# Fitting an antibody to an Enterococcus DUF695 protein

A lone tryptophan sits on a strand in this binding site, among greasy side chains and a generous supply of acidic ones. It belongs to our target, a DUF695 domain-containing protein from Enterococcus, shown here as what may be a single domain.

The target sequence: MMEISESKSMRGKMFSIRFTNKRHVYFLRKCVFPINYTLKQVENYLHNSLNIVKETLEILDATNVLIMDGFKRSNESTDNTLIDAYWIDAEQYIIELNYTNKVDYIILIANIDTELDAVEKFVKSEYPNSQFTIEHYDEAWIVKS

The starting binder, an antibody Fv: VH: DVQLKQSGPGLVQPSQSLSITCTVSGFSRTIGRIHWVRQSPGKGLEWLGVIFKLEKKIYNAAFISRLTISKDNSKSQVFFKMNSLQANDTGIYYCGRERYNRVLLYWGQGTSVTVSS VL: DIQMTQTTSSLSASLGDRVTISCRASQDVIEFLNWYQQKPDGTVKLLIYYANNRQSGVPSRFSGSGSGTDYSLTISNLEQEDIATYFCQQHLSYPLTFGGGTKLEIK

This is the structural model for those sequences.
Amino acid sequence: MMEISESKSMRGKMFSIRFTNKRHVYFLRKCVFPINYTLKQVENYLHNSLNIVKETLEILDATNVLIMDGFKRSNESTDNTLIDAYWIDAEQYIIELNYTNKVDYIILIANIDTELDAVEKFVKSEYPNSQFTIEHYDEAWIVKS
Amino acid sequence: DVQLKQSGPGLVQPSQSLSITCTVSGFSRTIGRIHWVRQSPGKGLEWLGVIFKLEKKIYNAAFISRLTISKDNSKSQVFFKMNSLQANDTGIYYCGRERYNRVLLYWGQGTSVTVSS
Amino acid sequence: DIQMTQTTSSLSASLGDRVTISCRASQDVIEFLNWYQQKPDGTVKLLIYYANNRQSGVPSRFSGSGSGTDYSLTISNLEQEDIATYFCQQHLSYPLTFGGGTKLEIK
């Protein structure tokens, strides 16, 4: 049985986060939230989940994304860390959608262990009238609800 | 269970090429996040490079001119090839699978390589 | 590139001791610091990630600490099976870099 209009996907917003300390060292992380989170909620979540690692953070941008499996709690081990309690490891896929006279791009977020052919099947189901190519980017974190 | 098994020759002559195969089991069919690290008596552990699912690769700049990482998903294998070996390339070569964020959770057993002078 | 330094290359201790292995980064790694154990047979496993997060299945006598450029691995109540070489590794940026290792021996 195939779900037609409601796939298991969910719309979200991916934030590029710069973490900076007093020594001017920084790095970037991509963090994915439900589309309706306020900026305050995003900031609070980031501070709570990363307070032992990062002292200063800056939200650089936000990009609309499609999340293949939605937002859900991981059933992974709980004997360790704030990171695992707050985040699901995921990967970004940039999907180039080719139509007759138009090219569109979407960003698809899938959990780290998702098979590539599952990604391909998902894109075919969501965009049956397009040809597409998939480019893989690394590293994203999906909020746990 | 996740396992990485390595194979390859242990003795290599100077200026020849080293080839190591890392066979990956217990993972998805599309191989990604496989790193290579070597250990030498003089330099300890050195990261050499990584291959991702769609064959994106990142190499340590010191090795990029003579290192090639490739894979065959159908055989569950990742291939490491390094050209122009010299005596200081002697060491133990490991493949490792990243779980996330460059944390190497699973390691192969290592391949001991000697480059005779 | 970020250089990782373990000043102590070898360390002798007695069973039951508490030992601390130090690691210094050439710049702030923002606690993106892993610890690995390499047994004498060459087997390598992850002990600690993100400076102080113990990997599942690692005994509680292993703990990590530190911030900025200075990090430590502590082994409490040293056991015979802890004979190994211990490496730190920064995982903030490429190229990934490792400390020189600290070989732990039992007296």
């Amino acid at each position: 049985m195939m779900e037609i209009s409601e796939s298991k996907s969910m719309r979200g917003k991916m934030f590029s986060i710069r973490f900076t300390n007093k020594r001017h060292v920084y790095f970037l992380r991509k963090c994915v939230f439900p589309i309706n989170y306020t900026l305050k909620q995003v900031e609070n979540y980031l501070h709570n989940s990363l307070n032992i690692v990062k002292e200063t953070l800056e939200i650089l941008d936000a990009t609309n994304v499609l999340i293949m499996d939605g937002f859900k709690r991981s059933n992974e081990s709980t004997d360790n860390t704030l990171i695992d309690a707050y985040w699901i490891d995921a990967e970004q896929y940039i999907i180039e959608l080719n139509y007759t006279n138009k090219v569109d791009y979407i960003i698809l977020i899938a959990n780290i262990d998702t098979e590539l052919d599952a990604v391909e099947k998902f894109v075919k189901s969501e965009y049956p009238n397009s040809q597409f190519t998939i480019e893989h980017y690394d590293e994203a974190w999906i909020v746990k609800s | 269970d996740v396992q990485l098994k390595q194979s390859g020759p242990g003795l290599v002559q100077p200026s020849q090429s080293l080839s190591i195969t890392c066979t990956v089991s217990g993972f998805s069919r599309t191989i990604g996040r496989i790193h290579w690290v070597r250990q030498s008596p003089g330099k300890g552990l050195e990261w050499l490079g990584v291959i991702f699912k769609l064959e994106k690769k990142i190499y340590n700049a010191a090795f990029i001119s003579r290192l090639t990482i490739s894979k065959d998903n159908s055989k569950s294998q990742v291939f490491f090839k390094m050209n122009s070996l010299q005596a200081n390339d002697t060491g133990i070569y490991y493949c490792g699978r990243e779980r996330y964020n460059r944390v190497l959770l699973y390691w192969g057993q290592g391949t001991s390589v000697t480059v005779s002078s | 590139d970020i250089q990782m330094t373990q000043t102590t290359s070898s360390l002798s201790a007695s069973l039951g001791d508490r030992v601390t292995i130090s690691c210094r980064a050439s710049q702030d790694v923002i606690e993106f610091l892993n610890w690995y154990q390499q047994k004498p047979d060459g087997t390598v496993k992850l002990l600690i990630y993100y400076a102080n997060n113990r990997q599942s299945g690692v005994p509680s006598r292993f703990s990590g600490s530190g911030s900025g450029t200075d990090y430590s691995l502590t082994i409490s109540n040293l056991e015979q099976e802890d004979i190994a070489t211990y490496f730190c590794q920064q995982h903030l940026s490429y190229p990934l870099t490792f400390g020189g290792g600290t070989k732990l021996e039992i007296k």

Every structure and binding effect described here is computed, with nothing measured at the bench. Binder residues carry HC for the heavy chain or LC for the light chain, and residues without a tag belong to the target. Numbering runs sequentially along each chain, without an antibody scheme. Each design is built from, and compared with, the best one so far, called the parent sequence.

## HC L54N

Is binding gained or reduced with HC L54N? Reduced, the prediction says. HC Leu54, in the CDR-H2 loop, rests against the target's Leu116 and Ile134. Asparagine is similar in size but polar, so it probably suits these greasy neighbours poorly. The mutant has no reliable pose to confirm that, and the parent sequence stands.

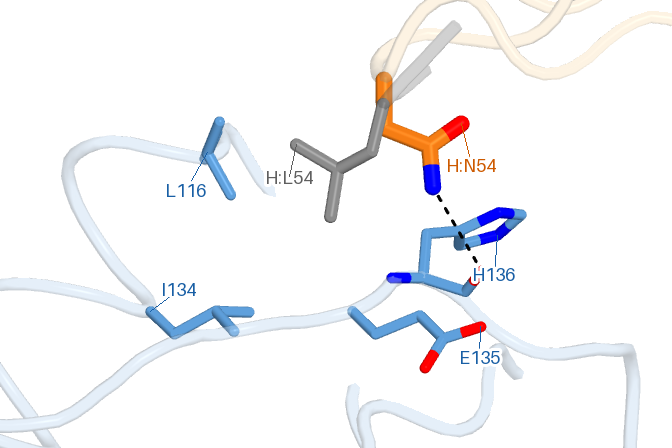
HC L54N, with the old side chain in gray, the new one in orange, and target residues Leu116, Ile134, Glu135 and His136 in blue. In every panel, a dashed line is a polar contact in that particular model; a bond that most other predictions lack is treated as absent in the text.

## HC L54Y

Does HC L54Y make this a weaker binder? Yes, it is predicted to be far weaker. Tyrosine offers plenty of nonpolar surface, but its rigid ring and hydroxyl may not fit where leucine meets Leu116 and Ile134. Its own contacts are too uncertain to describe.

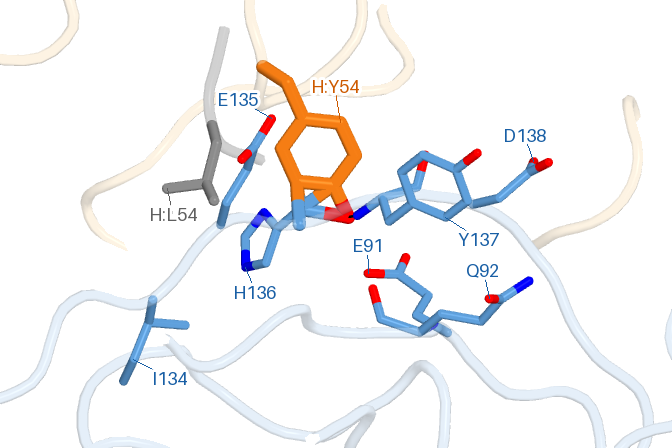
HC L54Y beside the target's Glu91, Ile134, His136 and Tyr137.

## LC I30V and LC S56R

Do LC I30V and LC S56R leave binding intact? No, together they impair modelled binding. LC Ile30, in CDR-L1, lies against Val25, Tyr26 and Phe27, while LC Ser56, in CDR-L2, has no consistent partner. Valine is one carbon smaller and may cover that patch less well, but no dependable pose emerges, and either mutation could be responsible.

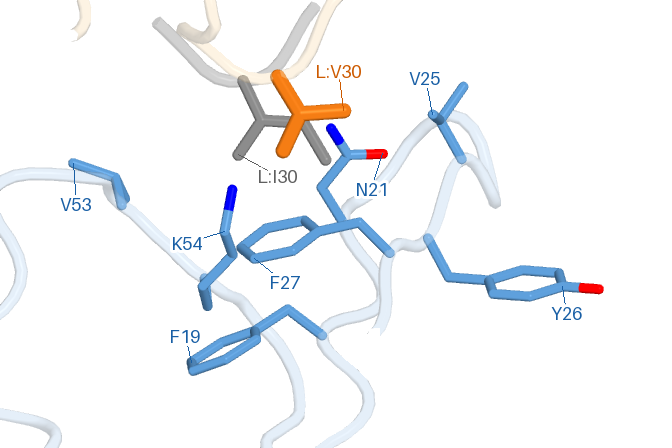
LC I30V near the target's Val25, Tyr26, Phe27 and Val53.

## HC R33Y and HC L54A

Would HC R33Y with HC L54A be a step backward? Yes, computed binding worsens greatly. HC Arg33, in CDR-H1, forms a salt bridge with Glu91 and touches Ile112. Tyrosine cannot supply that charge, and alanine removes most of the side chain that meets Leu116 and Ile134. Both losses could matter, though the new complex is too uncertain to interpret.

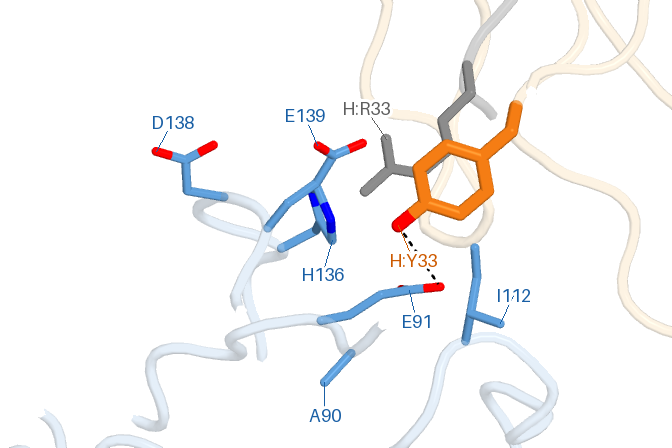
HC R33Y among the target's Glu91, Ile112, His136 and Glu139.

## HC F52D

True or false: relative to the parent sequence, HC F52D would favor binding? True, according to the prediction. HC Phe52, in CDR-H2, makes no lasting contact, whereas the aspartate sits against Tyr137. HC Arg33 also settles against that ring, and HC Lys56 gains a hydrogen bond to the backbone of Glu135.

In exchange, HC Arg33 gives up its Glu91 salt bridge and Ile112 contact, and HC Arg97 loses a salt bridge to Asp113. The smaller side chain may let the loops sit more comfortably along the Tyr137 strand. HC F52D joins the parent sequence.

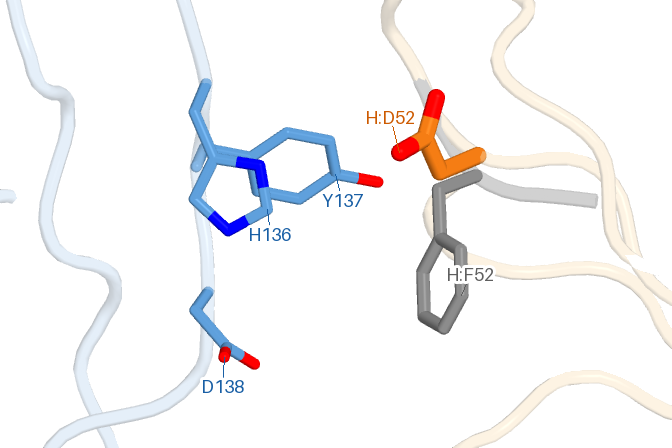
HC F52D beside the target's His136, Tyr137 and Asp138.

## HC Y100R

Does binding get worse or better with HC Y100R? Better, the modelling suggests. HC Tyr100, in CDR-H3, simply leans on Asp89. Arginine keeps that contact and forms salt bridges with both Asp84 and Asp89, while the bridge from HC Arg97 to Asp113 returns. A positive charge seems a natural match for this acidic area, and the mutation is carried forward.

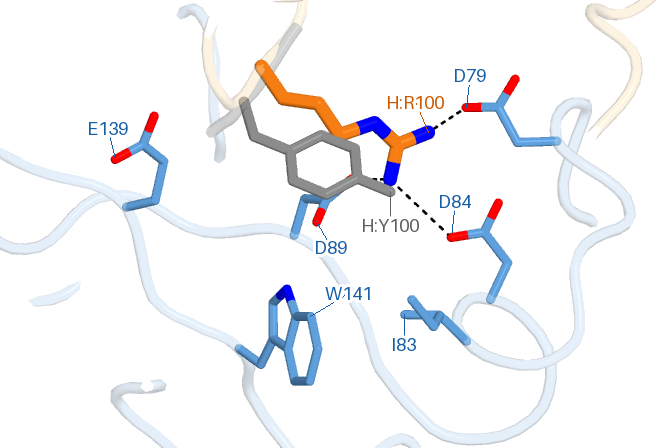
HC Y100R with the target's Asp84, Asp89, Glu139 and Trp141.

## HC E98Q

Is binding gained or reduced with HC E98Q? Neither; predicted binding is about the same. HC Glu98, in CDR-H3, lies close to another negative charge, Glu139, and glutamine turns that encounter into a hydrogen bond.

The pose also shifts. Salt bridges form from HC Arg33 to Glu91 and HC Arg99 to Asp113, but those from HC Arg97 to Asp113 and HC Arg100 to Asp84 break. Gains and losses may cancel, and the parent sequence keeps its glutamate.

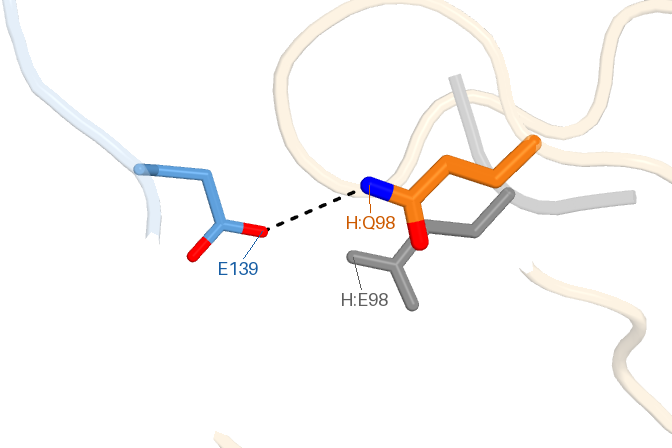
HC E98Q next to the target's Glu139.

## HC L54F and LC F32Q

Might HC L54F with LC F32Q make a weaker binder? Yes, a much weaker one in the calculations. By now HC Leu54 nestles among Leu116, Ile134, His136 and Tyr137, while LC Phe32, in CDR-L1, only grazes the target's Arg29. The heavy chain position appears to have more to lose, but this design gives no trustworthy pose and cannot separate the two mutations.

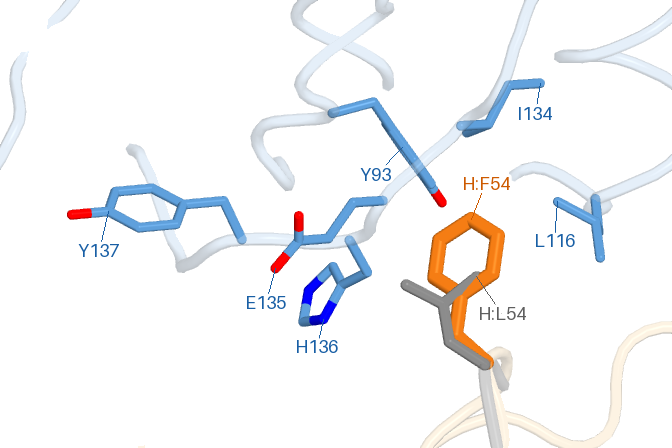
HC L54F among the target's Leu116, Ile134, His136 and Tyr137.

## HC R33I

Does HC R33I leave binding intact? No, it is expected to impair it. HC Arg33 both touches Tyr137 and hydrogen bonds to its backbone. Isoleucine still touches the residue, but its side chain cannot donate that bond, which may explain the drop. The binder also moves: HC Lys56 gains a hydrogen bond to His136, while HC Lys53 loses one to the Thr114 backbone and HC Arg97 loses its bridge to Asp113.

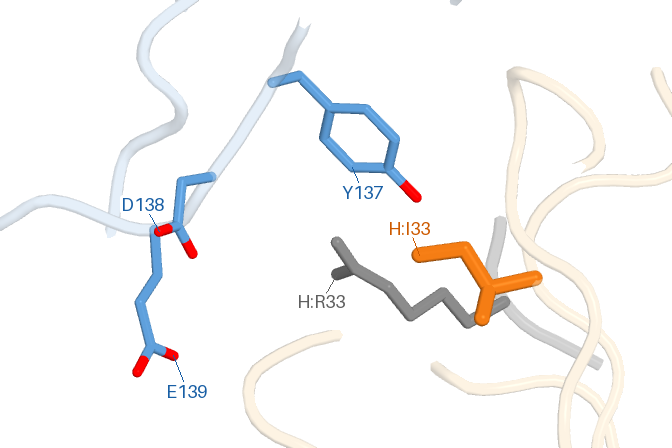
HC R33I beside the target's Tyr137, Asp138 and Glu139.

## HC D52F and HC L54H

Would HC D52F with HC L54H be a step backward? Yes, a large one for predicted binding. The restored HC Phe52 only brushes His136 and Glu139, where the aspartate rests on Tyr137. HC His54 keeps just His136 from leucine's set of neighbours.

In the shifted pose, HC Arg33 leaves Tyr137 for salt bridges with Glu91 and Glu139, and HC Lys53 loses its links to Glu91 and Tyr93. Together the mutations seem to unseat CDR-H2.

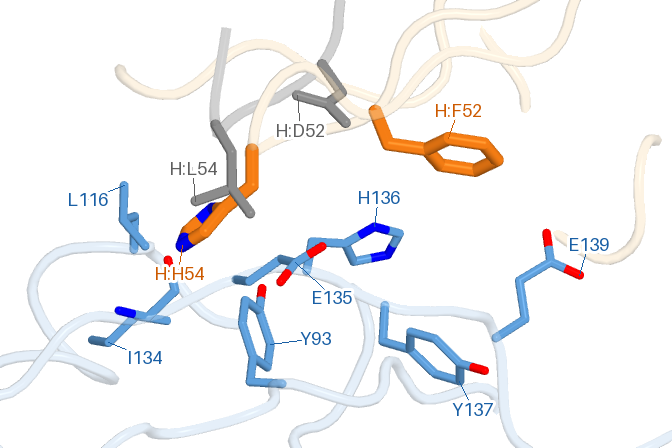
HC D52F and HC L54H with the target's Leu116, Ile134, His136, Tyr137 and Glu139.

## HC L54F

True or false: HC L54F alone would favor binding? False; it is predicted to disfavor binding strongly. Leucine's contacts with Leu116, Ile134, His136 and Tyr137 give way to a complex that cannot be placed reliably. This mutation does harm without LC F32Q, and since phenylalanine is also hydrophobic, shape probably matters here as well as greasiness.

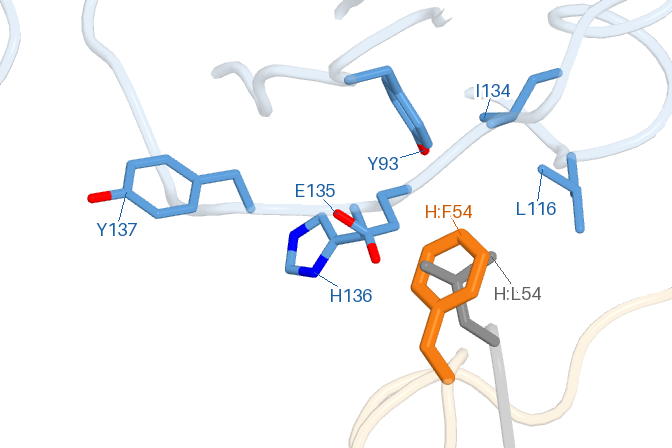
HC L54F near the target's Tyr93, Leu116, Ile134 and Tyr137.

## LC E31F and LC Y94K

Does binding get worse or better with LC E31F and LC Y94K? Better, going by the computation. LC Glu31, in CDR-L1, has no stable partner, but phenylalanine reaches a hydrophobic cluster of Phe27, Leu50, Val53, Leu82, Ile83 and the site's tryptophan, Trp141. LC position 94, in CDR-L3, holds no lasting contact as either tyrosine or lysine.

Elsewhere, HC Arg99 picks up Ile112 and Asp113, HC Arg100 loses its Asp84 bridge, and HC Arg102 approaches the like-charged Arg29 of the target. Burying the new ring is a plausible explanation for the gain, although neither mutation is tested alone. Both enter the parent sequence.

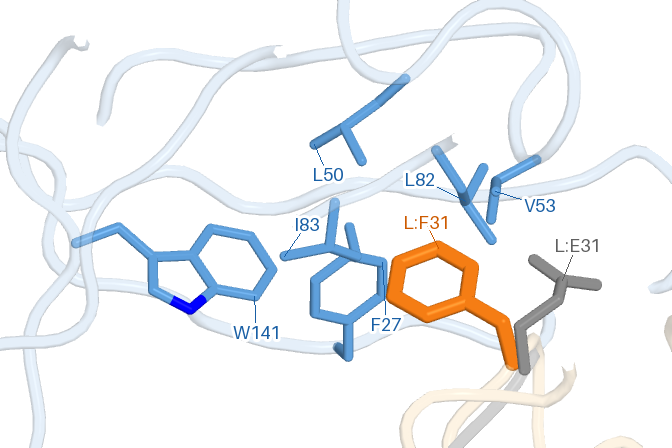
LC E31F, with the old binder laid onto the new pose, amid the target's Phe27, Leu50, Val53, Leu82, Ile83 and Trp141.

## HC D52F and LC R54L

Is binding gained or reduced with HC D52F and LC R54L? Reduced, in the model. LC Arg54, in CDR-L2, makes a salt bridge with Asp79 and a backbone hydrogen bond to Ser77, and leucine keeps neither. HC Phe52 touches Tyr137 as the aspartate does, but the pose moves, taking HC Arg33 off Tyr137 and breaking the hydrogen bonds from HC Thr30 to Glu115. New salt bridges to Asp113 and Asp138 apparently fail to compensate, and either mutation may contribute.

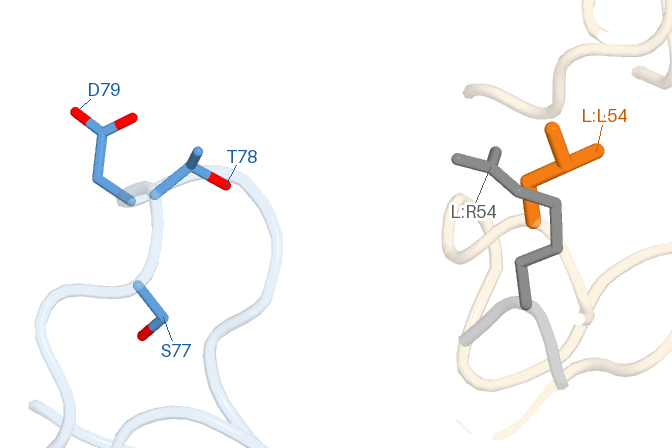
LC R54L beside the target's Ser77, Thr78 and Asp79.

## HC R33Y

Does HC R33Y on its own make a weaker binder? Yes, weaker as predicted. Arginine's packing and hydrogen bond at Tyr137 are traded for tyrosine's packing and hydrogen bond at His136. HC Lys53 also slips off Leu116, and LC Asn53 off Asp84. As with isoleucine, losing the bond to the Tyr137 backbone may be what hurts.

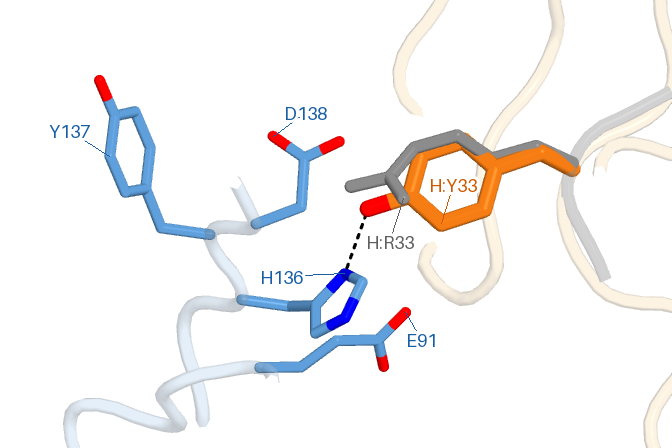
HC R33Y with the target's Glu91, His136, Tyr137 and Asp138.

## HC K56Y

Does HC K56Y leave binding intact? Yes, modelled binding is essentially untouched. HC Lys56, in CDR-H2, hydrogen bonds to the Glu135 backbone, while tyrosine finds no regular partner. That bond seems to be worth little, perhaps because water can replace it. The parent sequence keeps its lysine.

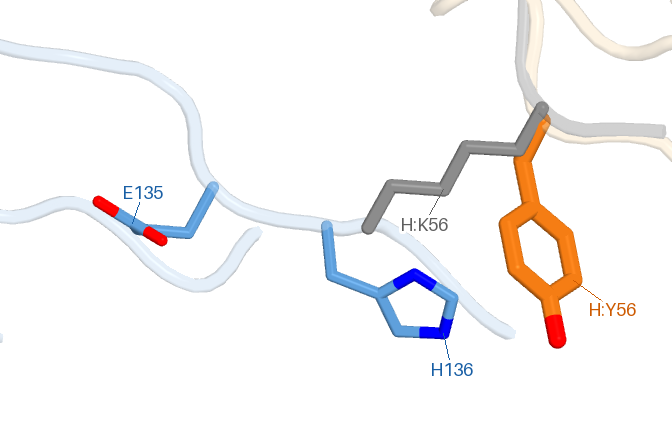
HC K56Y near the target's Glu135 and His136.

## What this target wants from a binder

The best design carries HC F52D, HC Y100R, LC E31F and LC Y94K. It is predicted to bind far better than the starting antibody, with a confidently modelled interface.

Its sequence: VH: DVQLKQSGPGLVQPSQSLSITCTVSGFSRTIGRIHWVRQSPGKGLEWLGVIDKLEKKIYNAAFISRLTISKDNSKSQVFFKMNSLQANDTGIYYCGRERRNRVLLYWGQGTSVTVSS VL: DIQMTQTTSSLSASLGDRVTISCRASQDVIFFLNWYQQKPDGTVKLLIYYANNRQSGVPSRFSGSGSGTDYSLTISNLEQEDIATYFCQQHLSKPLTFGGGTKLEIK

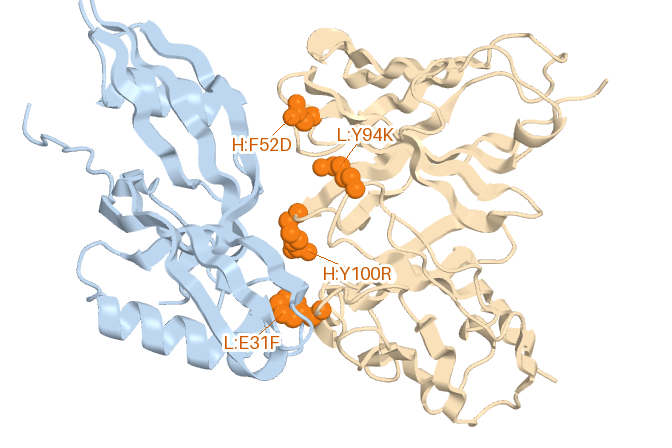
The whole final complex, with the target in pale blue, the binder in pale orange, and side chains that differ from the start as orange spheres.

Around Tyr137, the predictions favor leucine at HC 54, aspartate over phenylalanine at HC 52, and arginine at HC 33 to reach the backbone. HC Lys53 links to Glu91, Tyr93 and Thr114, and HC Thr30 to Glu115, although neither is tested by mutation.

Across the acidic surface, they favor positive side chains. In the best design HC Arg100 pairs with Glu76 and Asp89, HC Arg99 with Glu76 and Asp113, and LC Arg54 with Asp79. The patch around Phe27 and Trp141 appears to want hydrophobic partners, supplied by LC Ile30, LC Phe31, LC Phe32 and LC Leu92, though the evidence there comes from contacts and paired mutations.

Above all, the predictions argue against replacing HC Leu54: asparagine fares worse, tyrosine and phenylalanine far worse, and the pairs containing alanine or histidine far worse too. They also discourage isoleucine or tyrosine in place of HC Arg33, and offer no clear reward for neutralizing HC Glu98 or turning HC Lys56 into tyrosine.